# Fitting a nanobody to the nonpolar face of a cupin protein

A surface made largely of leucines and prolines gives a binder few polar groups to pair with. Recognition must come mostly from shape, with side chains displacing water without burying unpaired charges. That is the problem at this site on a cupin domain-containing protein from Chloroflexota. All structures and outcomes here come from a structure prediction model, and none has been tested experimentally.

Target sequence: MPEPNEIRATKEEMKRVKRCWALPSIQLGPGAVAHLFAAKNMTVSFISQEPHCSFRVHSHEPEEIVIVLEGERDEIVDGKLYRITSGDIMTVPSGAAHGSYTHESGCKVIEVFSPPRLDLLARLQPSEGK

Starting nanobody: QVQLQESGGGLVQAGGSLRVSCAASGRSVSKYLMAWFRQAPGKEREFLAAMIARVYTMYGDSVRGRFTISRDYAKNSVDLQLDGLRPEDTAVYYCAAFKLPKYPLNPRNADYWGQGTQVTVSS

Structure prediction before any mutation:
Amino acid sequence: MPEPNEIRATKEEMKRVKRCWALPSIQLGPGAVAHLFAAKNMTVSFISQEPHCSFRVHSHEPEEIVIVLEGERDEIVDGKLYRITSGDIMTVPSGAAHGSYTHESGCKVIEVFSPPRLDLLARLQPSEGK
Amino acid sequence: QVQLQESGGGLVQAGGSLRVSCAASGRSVSKYLMAWFRQAPGKEREFLAAMIARVYTMYGDSVRGRFTISRDYAKNSVDLQLDGLRPEDTAVYYCAAFKLPKYPLNPRNADYWGQGTQVTVSS
Repeated sequence: MPEPNEIRATKEEMKRVKRCWALPSIQLGPGAVAHLFAAKNMTVSFISQEPHCSFRVHSHEPEEIVIVLEGERDEIVDGKLYRITSGDIMTVPSGAAHGSYTHESGCKVIEVFSPPRLDLLARLQPSEGK
Repeated sequence: QVQLQESGGGLVQAGGSLRVSCAASGRSVSKYLMAWFRQAPGKEREFLAAMIARVYTMYGDSVRGRFTISRDYAKNSVDLQLDGLRPEDTAVYYCAAFKLPKYPLNPRNADYWGQGTQVTVSS
């Protein structure tokens, strides 16, 4: 039971609670969509990957944590393949070269970055051209 | 090439409010991370707020809860509502645009600046 001084958030205060798959999204590449959440000191990405989806090896300064919600993927970190499946968590160190593959099944994963990935969030802007 | 022009500064009593506006010409503000900074005499430029894409905002610690950044698509502008103003908020308020933003937002890495608008808060 709640403590006597704990009160329920109002309907307005509940607006801080978000539905992750309804957050603003970007197309990461063919077969992959990321829903992005910006916090003060971190960025969270909720990713849905179709089967047979791959991301080229890349790197970024923020440290990354990958948490697998559903399905599985191979994570490439510094040239090594790590099979991760639902319930697994792993880290990608700051600056490490990494990418991923999905196979017969897709996956849903959470990627958490700290400090924030402003470069990633900036992709929520309208398309290039001007 | 985007040109930024701030407006809306002025003299206001402590506790009052002002709205400063950053109008962009040449390109849509949606092409950049748009941010507000301020500079008091003899001090470094201080980050106040940023509009990240169309949906996220970020605020400096000193102004949290008092200032609100917003976007006006029709005017191609990014506005900063200044509430609960104090004498220490007296400064020139600057608008900046970042093409390739990285954390933290360093004034030295801004690609474009406006000329600034003076905000003076009397006690």

Residues are numbered sequentially along each chain, without an antibody numbering scheme. The site includes a target helix (Leu118 to Ala122), a strand (Leu36 to Ala38) and nearby loops, which the nanobody meets mainly through its CDR2 and CDR3 loops. Every mutation is in the nanobody, and each variant is compared with the parent sequence, the best design so far.

## CDR3 and CDR2 at the nonpolar surface

Mutating tyrosine 103 to asparagine makes the design rank far worse. The CDR3 tyrosine lies against the target's Pro115, Pro116 and Leu118, whereas the variant cannot be placed reliably on the target. Aromatic rings stack well on prolines, and a small polar amide probably cannot cover that surface.

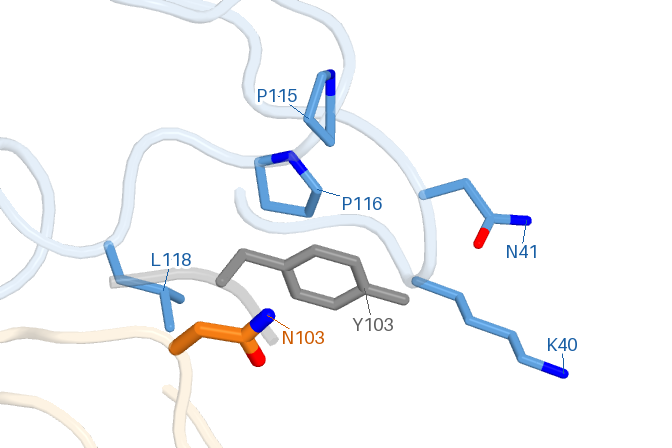
Tyrosine 103 to asparagine, laid onto the parent's pose near target Pro115, Pro116 and Leu118, with the old side chain gray, the new one orange and the target blue. In every panel, a dashed line is a polar contact in that particular model; the description keeps to bonds found in a majority of the models.

A variant combines arginine 27 to lysine with proline 101 to tyrosine. Predicted binding is greatly reduced, and no dependable pose emerges. Arg27 has no lasting target contact, while Pro101 rests on the helix at Leu118 and Ala122. Crowding by the tyrosine is plausible, although the two mutations cannot be separated.

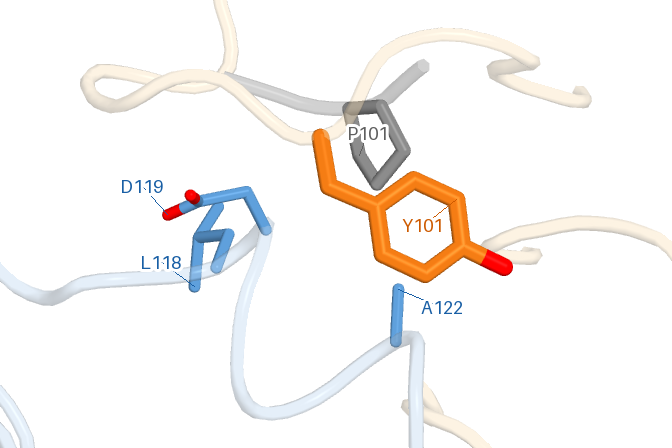
Proline 101 to tyrosine, with target Leu118, Asp119 and Ala122.

With tyrosine 56 to glutamate and proline 101 to aspartate, the design is far less likely to bind, by the model. Tyr56 in CDR2 hydrogen-bonds to the backbone of target Leu36 and nestles among Leu36, Phe37, Ala38, Leu121 and Leu124. The variant's position is uncertain. Both mutations introduce carboxylates at nonpolar contacts, where shedding water is costly, so either could be responsible.

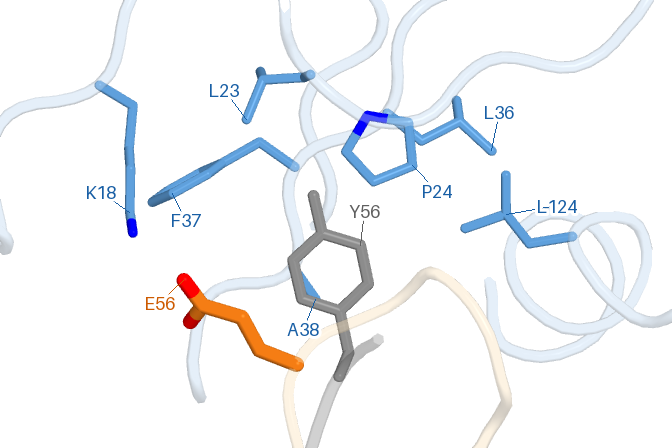
Tyrosine 56 to glutamate, laid onto the parent's pose near target Leu36, Phe37, Ala38 and Leu124.

## CDR1 and the neighboring CDR2 loop

Changing tyrosine 32 to proline improves predicted binding, and this variant becomes the parent sequence. A backbone hydrogen bond with target Gln125 disappears, and the proline makes no consistent contact of its own. Elsewhere, the nanobody's Met58 now meets target Leu118. Proline restricts the backbone, so it may reshape CDR1 and let the nanobody settle differently.

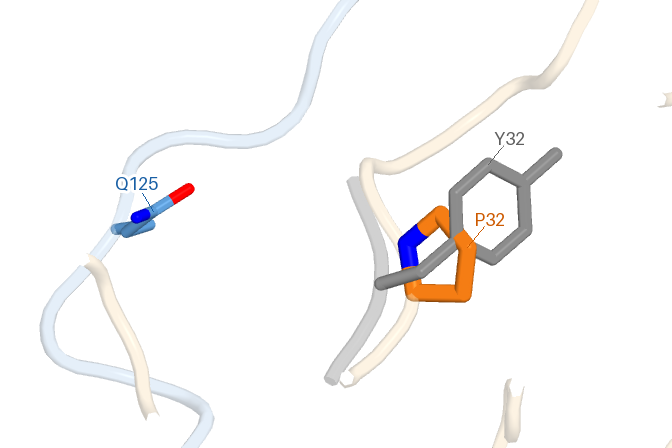
Tyrosine 32 to proline, with target Gln125.

Next come isoleucine 52 to arginine and lysine 102 to arginine, which together rank far worse. In the parent, Ile52 sits against target Leu121, and Lys102 only grazes target Glu61 and Leu118. The model finds no convincing pose for the variant. A long, charged side chain beside Leu121 is the likelier difficulty, though neither mutation is tested alone.

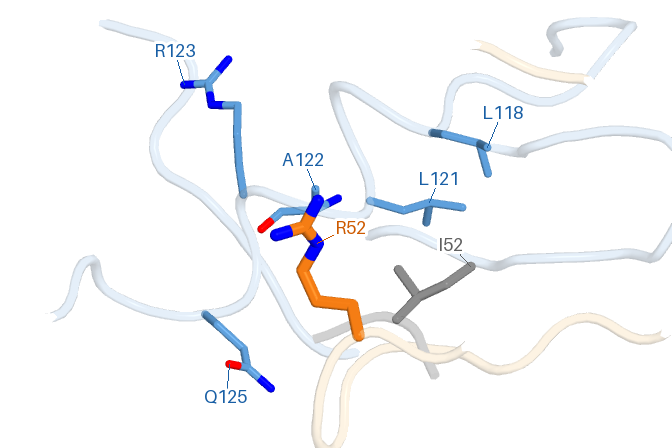
Isoleucine 52 to arginine, laid onto the parent's pose near target Leu118, Leu121 and Ala122.

The pairing of lysine 31 to glycine and arginine 108 to alanine ranks better, and both are carried forward. Neither position holds a steady contact before or after, although the nanobody's Pro32 now reaches target Ala122. Lower positive charge or altered loop shape might help, but the contacts do not establish a cause.

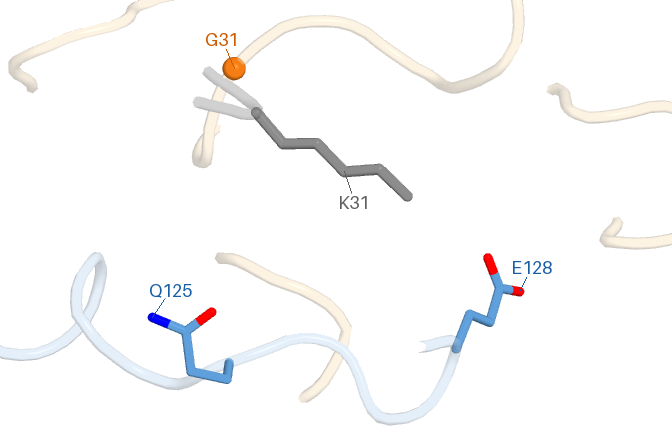
Lysine 31 to glycine, with target Gln125 and Glu128.

Valine 55 to isoleucine makes the design more likely to bind, by the model, and joins the parent sequence. Both side chains touch the target's Pro24 and Leu124. Isoleucine keeps valine's branching and adds one carbon, which probably fills the same nonpolar space more completely.

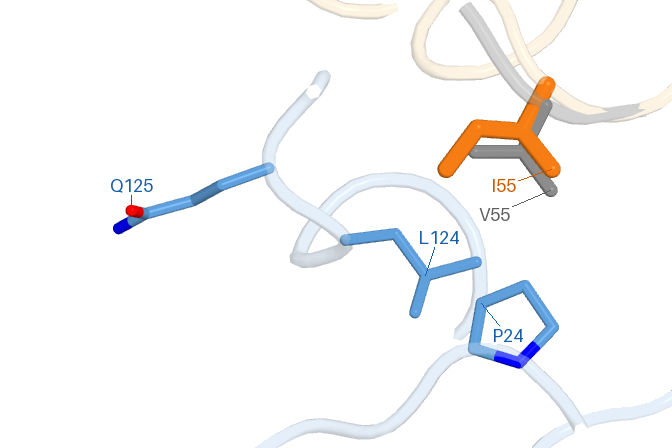
Valine 55 to isoleucine, with target Pro24, Leu124 and Gln125.

## CDR2 and CDR3 around the helix and strand

When isoleucine 52 is mutated to proline, predicted binding is sharply reduced. No reliable pose remains in which to find the Leu121 contact. Proline is also nonpolar, but it has less reach and no backbone NH, so it may both leave a gap and distort CDR2.

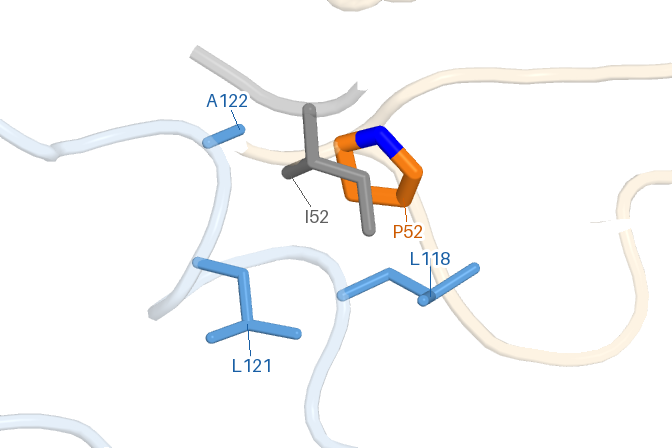
Isoleucine 52 to proline, with target Leu118, Leu121 and Ala122.

The variant carrying isoleucine 55 to methionine and tyrosine 103 to arginine ranks far below the parent, and its placement is unresolved. Methionine puts a flexible chain where isoleucine meets target Pro24 and Leu124. Arginine puts a charge where the tyrosine ring covers Pro115, Pro116 and Leu118. Losing that ring would fit the asparagine result, but methionine may contribute too.

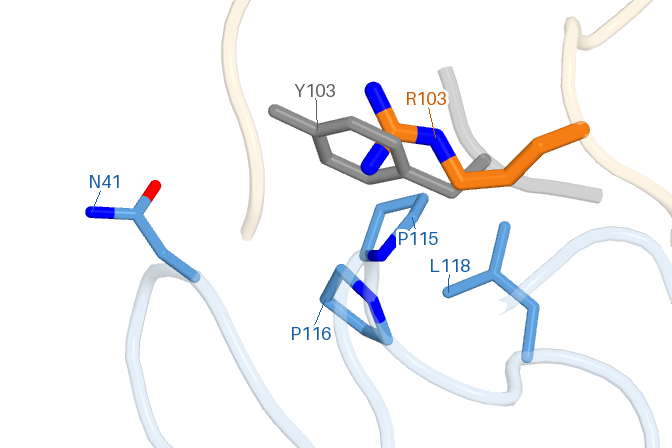
Tyrosine 103 to arginine, with target Pro115, Pro116 and Leu118.

Combining valine 29 to serine with arginine 54 to glycine improves predicted binding, giving a new parent sequence. Position 29 has no persistent contact in either form, and glycine gives up the arginine's contact with target Pro126. The contacts therefore do not explain the gain. Glycine may ease the CDR2 turn, or serine may suit CDR1 better.

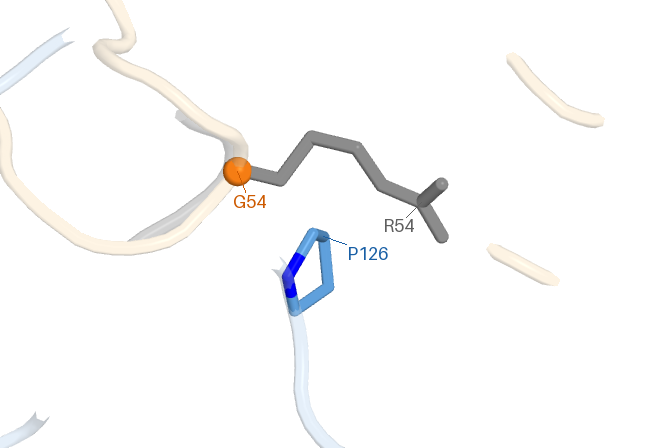
Arginine 54 to glycine, with target Pro126.

For tyrosine 56 to phenylalanine together with leucine 105 to glutamine, the ranking is far worse. Phe56 still touches target Ala38, Leu121 and Leu124, but loses the hydrogen bond and the packing against Leu36 and Phe37. Gln105 lets go of target Leu118, and Ile55 leaves Pro24.

New contacts appear, including a hydrogen bond from the nanobody's Tyr103 to the backbone of target Pro116, but apparently do not compensate. The missing hydroxyl and the more polar residue 105 could both matter.

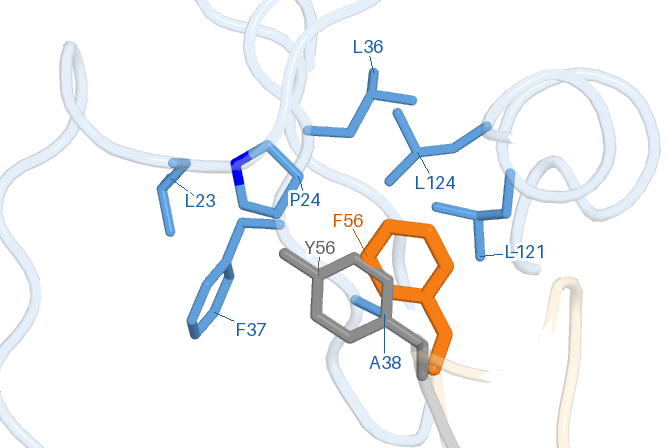
Tyrosine 56 to phenylalanine, with target Leu36, Phe37, Ala38, Leu121 and Leu124.

Leucine 33 to methionine, paired with tyrosine 103 to proline, leaves the design much less likely to bind, by the model. The parent's Leu33 merely brushes target Leu118, and the variant has no trustworthy pose. Proline removes the ring covering target Pro115 and Pro116 and constrains CDR3, making it the stronger suspect, although it is not isolated.

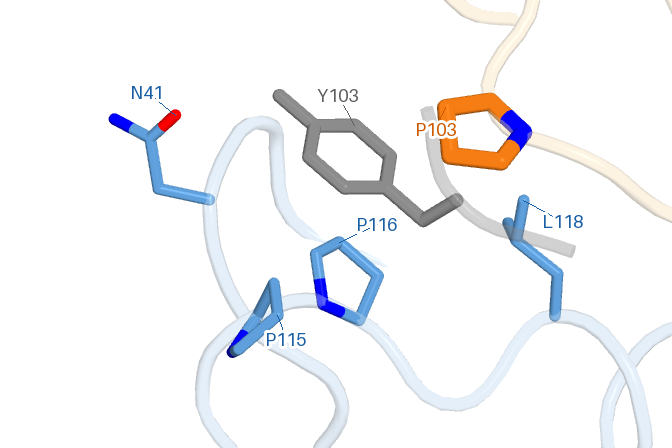
Tyrosine 103 to proline, with target Pro115, Pro116 and Leu118.

On its own, tyrosine 56 to alanine ranks far worse. The methyl group makes only faint contact with target Ala38 and Leu121, and the hydrogen bond is gone. This suggests that Tyr56 is an anchor, bridging the target's strand and helix.

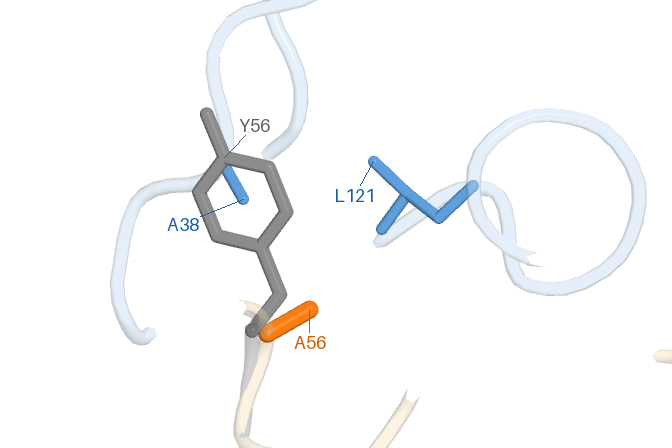
Tyrosine 56 to alanine, with the parent laid onto the variant's pose near target Ala38 and Leu121.

Another variant joins isoleucine 55 to tyrosine with tyrosine 56 to phenylalanine. Predicted binding is reduced. Phe56 retains the tyrosine's packing partners and adds target Pro24, but cannot hydrogen-bond to Leu36. Tyr55 keeps target Pro24 and Leu124 while trading Pro126 for Ser127, with which the nanobody's Ala53 and Tyr73 now form hydrogen bonds.

Both variants containing Phe56 rank below their parent, which points toward a role for the hydroxyl, though each carries a second mutation.

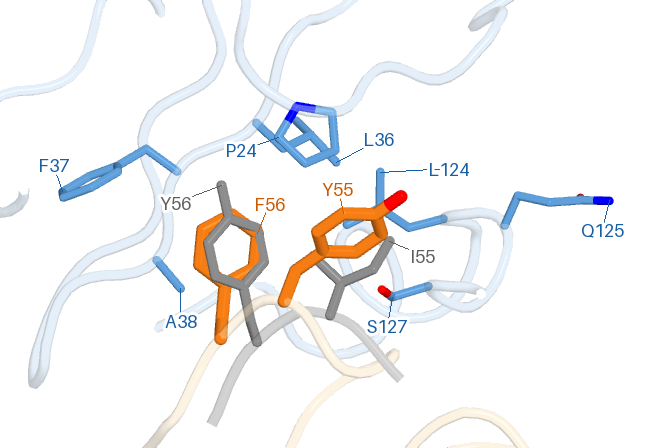
Isoleucine 55 to tyrosine and tyrosine 56 to phenylalanine, with target Pro24, Leu36, Phe37, Leu124 and Ser127.

## Loop residues facing Leu118 and Ala122

Replacing proline 101 with alanine gives a design that ranks worse. Alanine keeps the contact with target Leu118 and gains a backbone-to-backbone hydrogen bond with Asp119. It no longer reaches target Ala122, which the nanobody's Ala53 now touches. Proline's ring and rigidity appear to be worth more than the new bond.

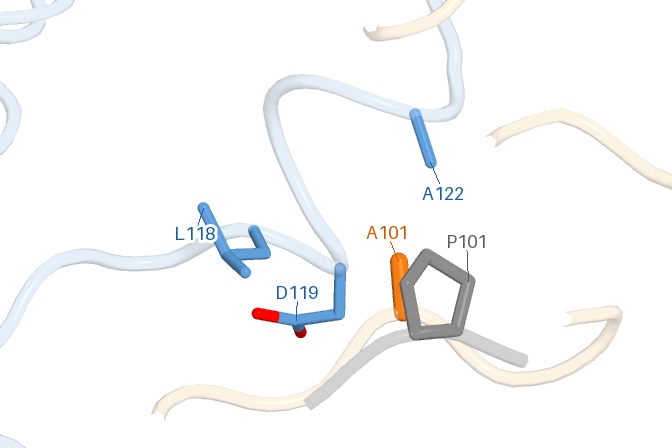
Proline 101 to alanine, with target Leu118, Asp119 and Ala122.

With proline 101 to serine, predicted binding is greatly reduced. Serine holds neither of the proline's helix contacts. The effect also spreads, as the nanobody's Tyr56 loses target Phe37 and its Met58 loses Leu118. Alanine presumably preserves some nonpolar fit that the polar serine cannot.

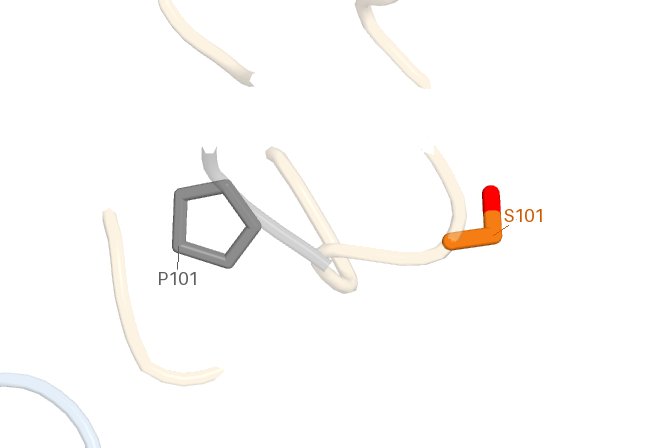
Proline 101 to serine, with the parent laid onto the variant's pose.

A variant with isoleucine 52 to leucine and tyrosine 103 to phenylalanine ranks far worse. The model cannot settle on a pose, so the parent's contacts with target Leu121 and with Pro115, Pro116 and Leu118 cannot be followed. Both mutations are conservative, one moving a branch and the other removing a hydroxyl. The contacts do not reveal which matters.

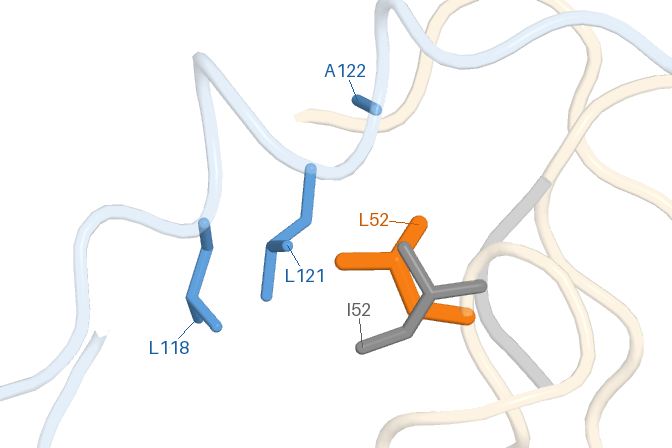
Isoleucine 52 to leucine, with target Leu118, Leu121 and Ala122.

## The whole interface

The best design carries Ser29, Gly31, Pro32, Gly54, Ile55 and Ala108. It ranks far better than the starting nanobody, and its interface is predicted with confidence.

Final nanobody: QVQLQESGGGLVQAGGSLRVSCAASGRSSSGPLMAWFRQAPGKEREFLAAMIAGIYTMYGDSVRGRFTISRDYAKNSVDLQLDGLRPEDTAVYYCAAFKLPKYPLNPANADYWGQGTQVTVSS

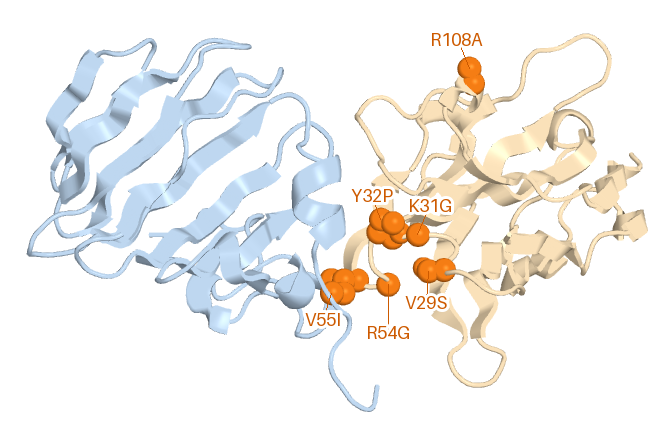
The final complex, with the target pale blue, the nanobody pale orange and the side chains that differ from the start as orange spheres.

The predictions favor tyrosine at nanobody position 56, where it fills the space between strand and helix and bonds to the backbone of target Leu36. They favor another tyrosine at 103, over target Pro115 and Pro116, and a compact, rigid proline at 101 against the helix. Branched nonpolar isoleucine suits both position 52, on target Leu121, and position 55, on Pro24, Leu124 and Pro126.

Around these, the nanobody's Met58 and Leu105 cover target Leu118, and its Pro32 meets Ala122. The modelled salt bridges join nanobody Asp61 to target Lys40 and nanobody Lys102 to target Glu61.

The predictions argue against shrinking the side chains at 52, 56, 101 and 103 or making them more polar, and paired mutations suggest caution with charges and even close substitutes there. Gains come instead from a modest enlargement at 55 and from loop changes at positions with little or no direct contact, all of which leave the nonpolar core in place.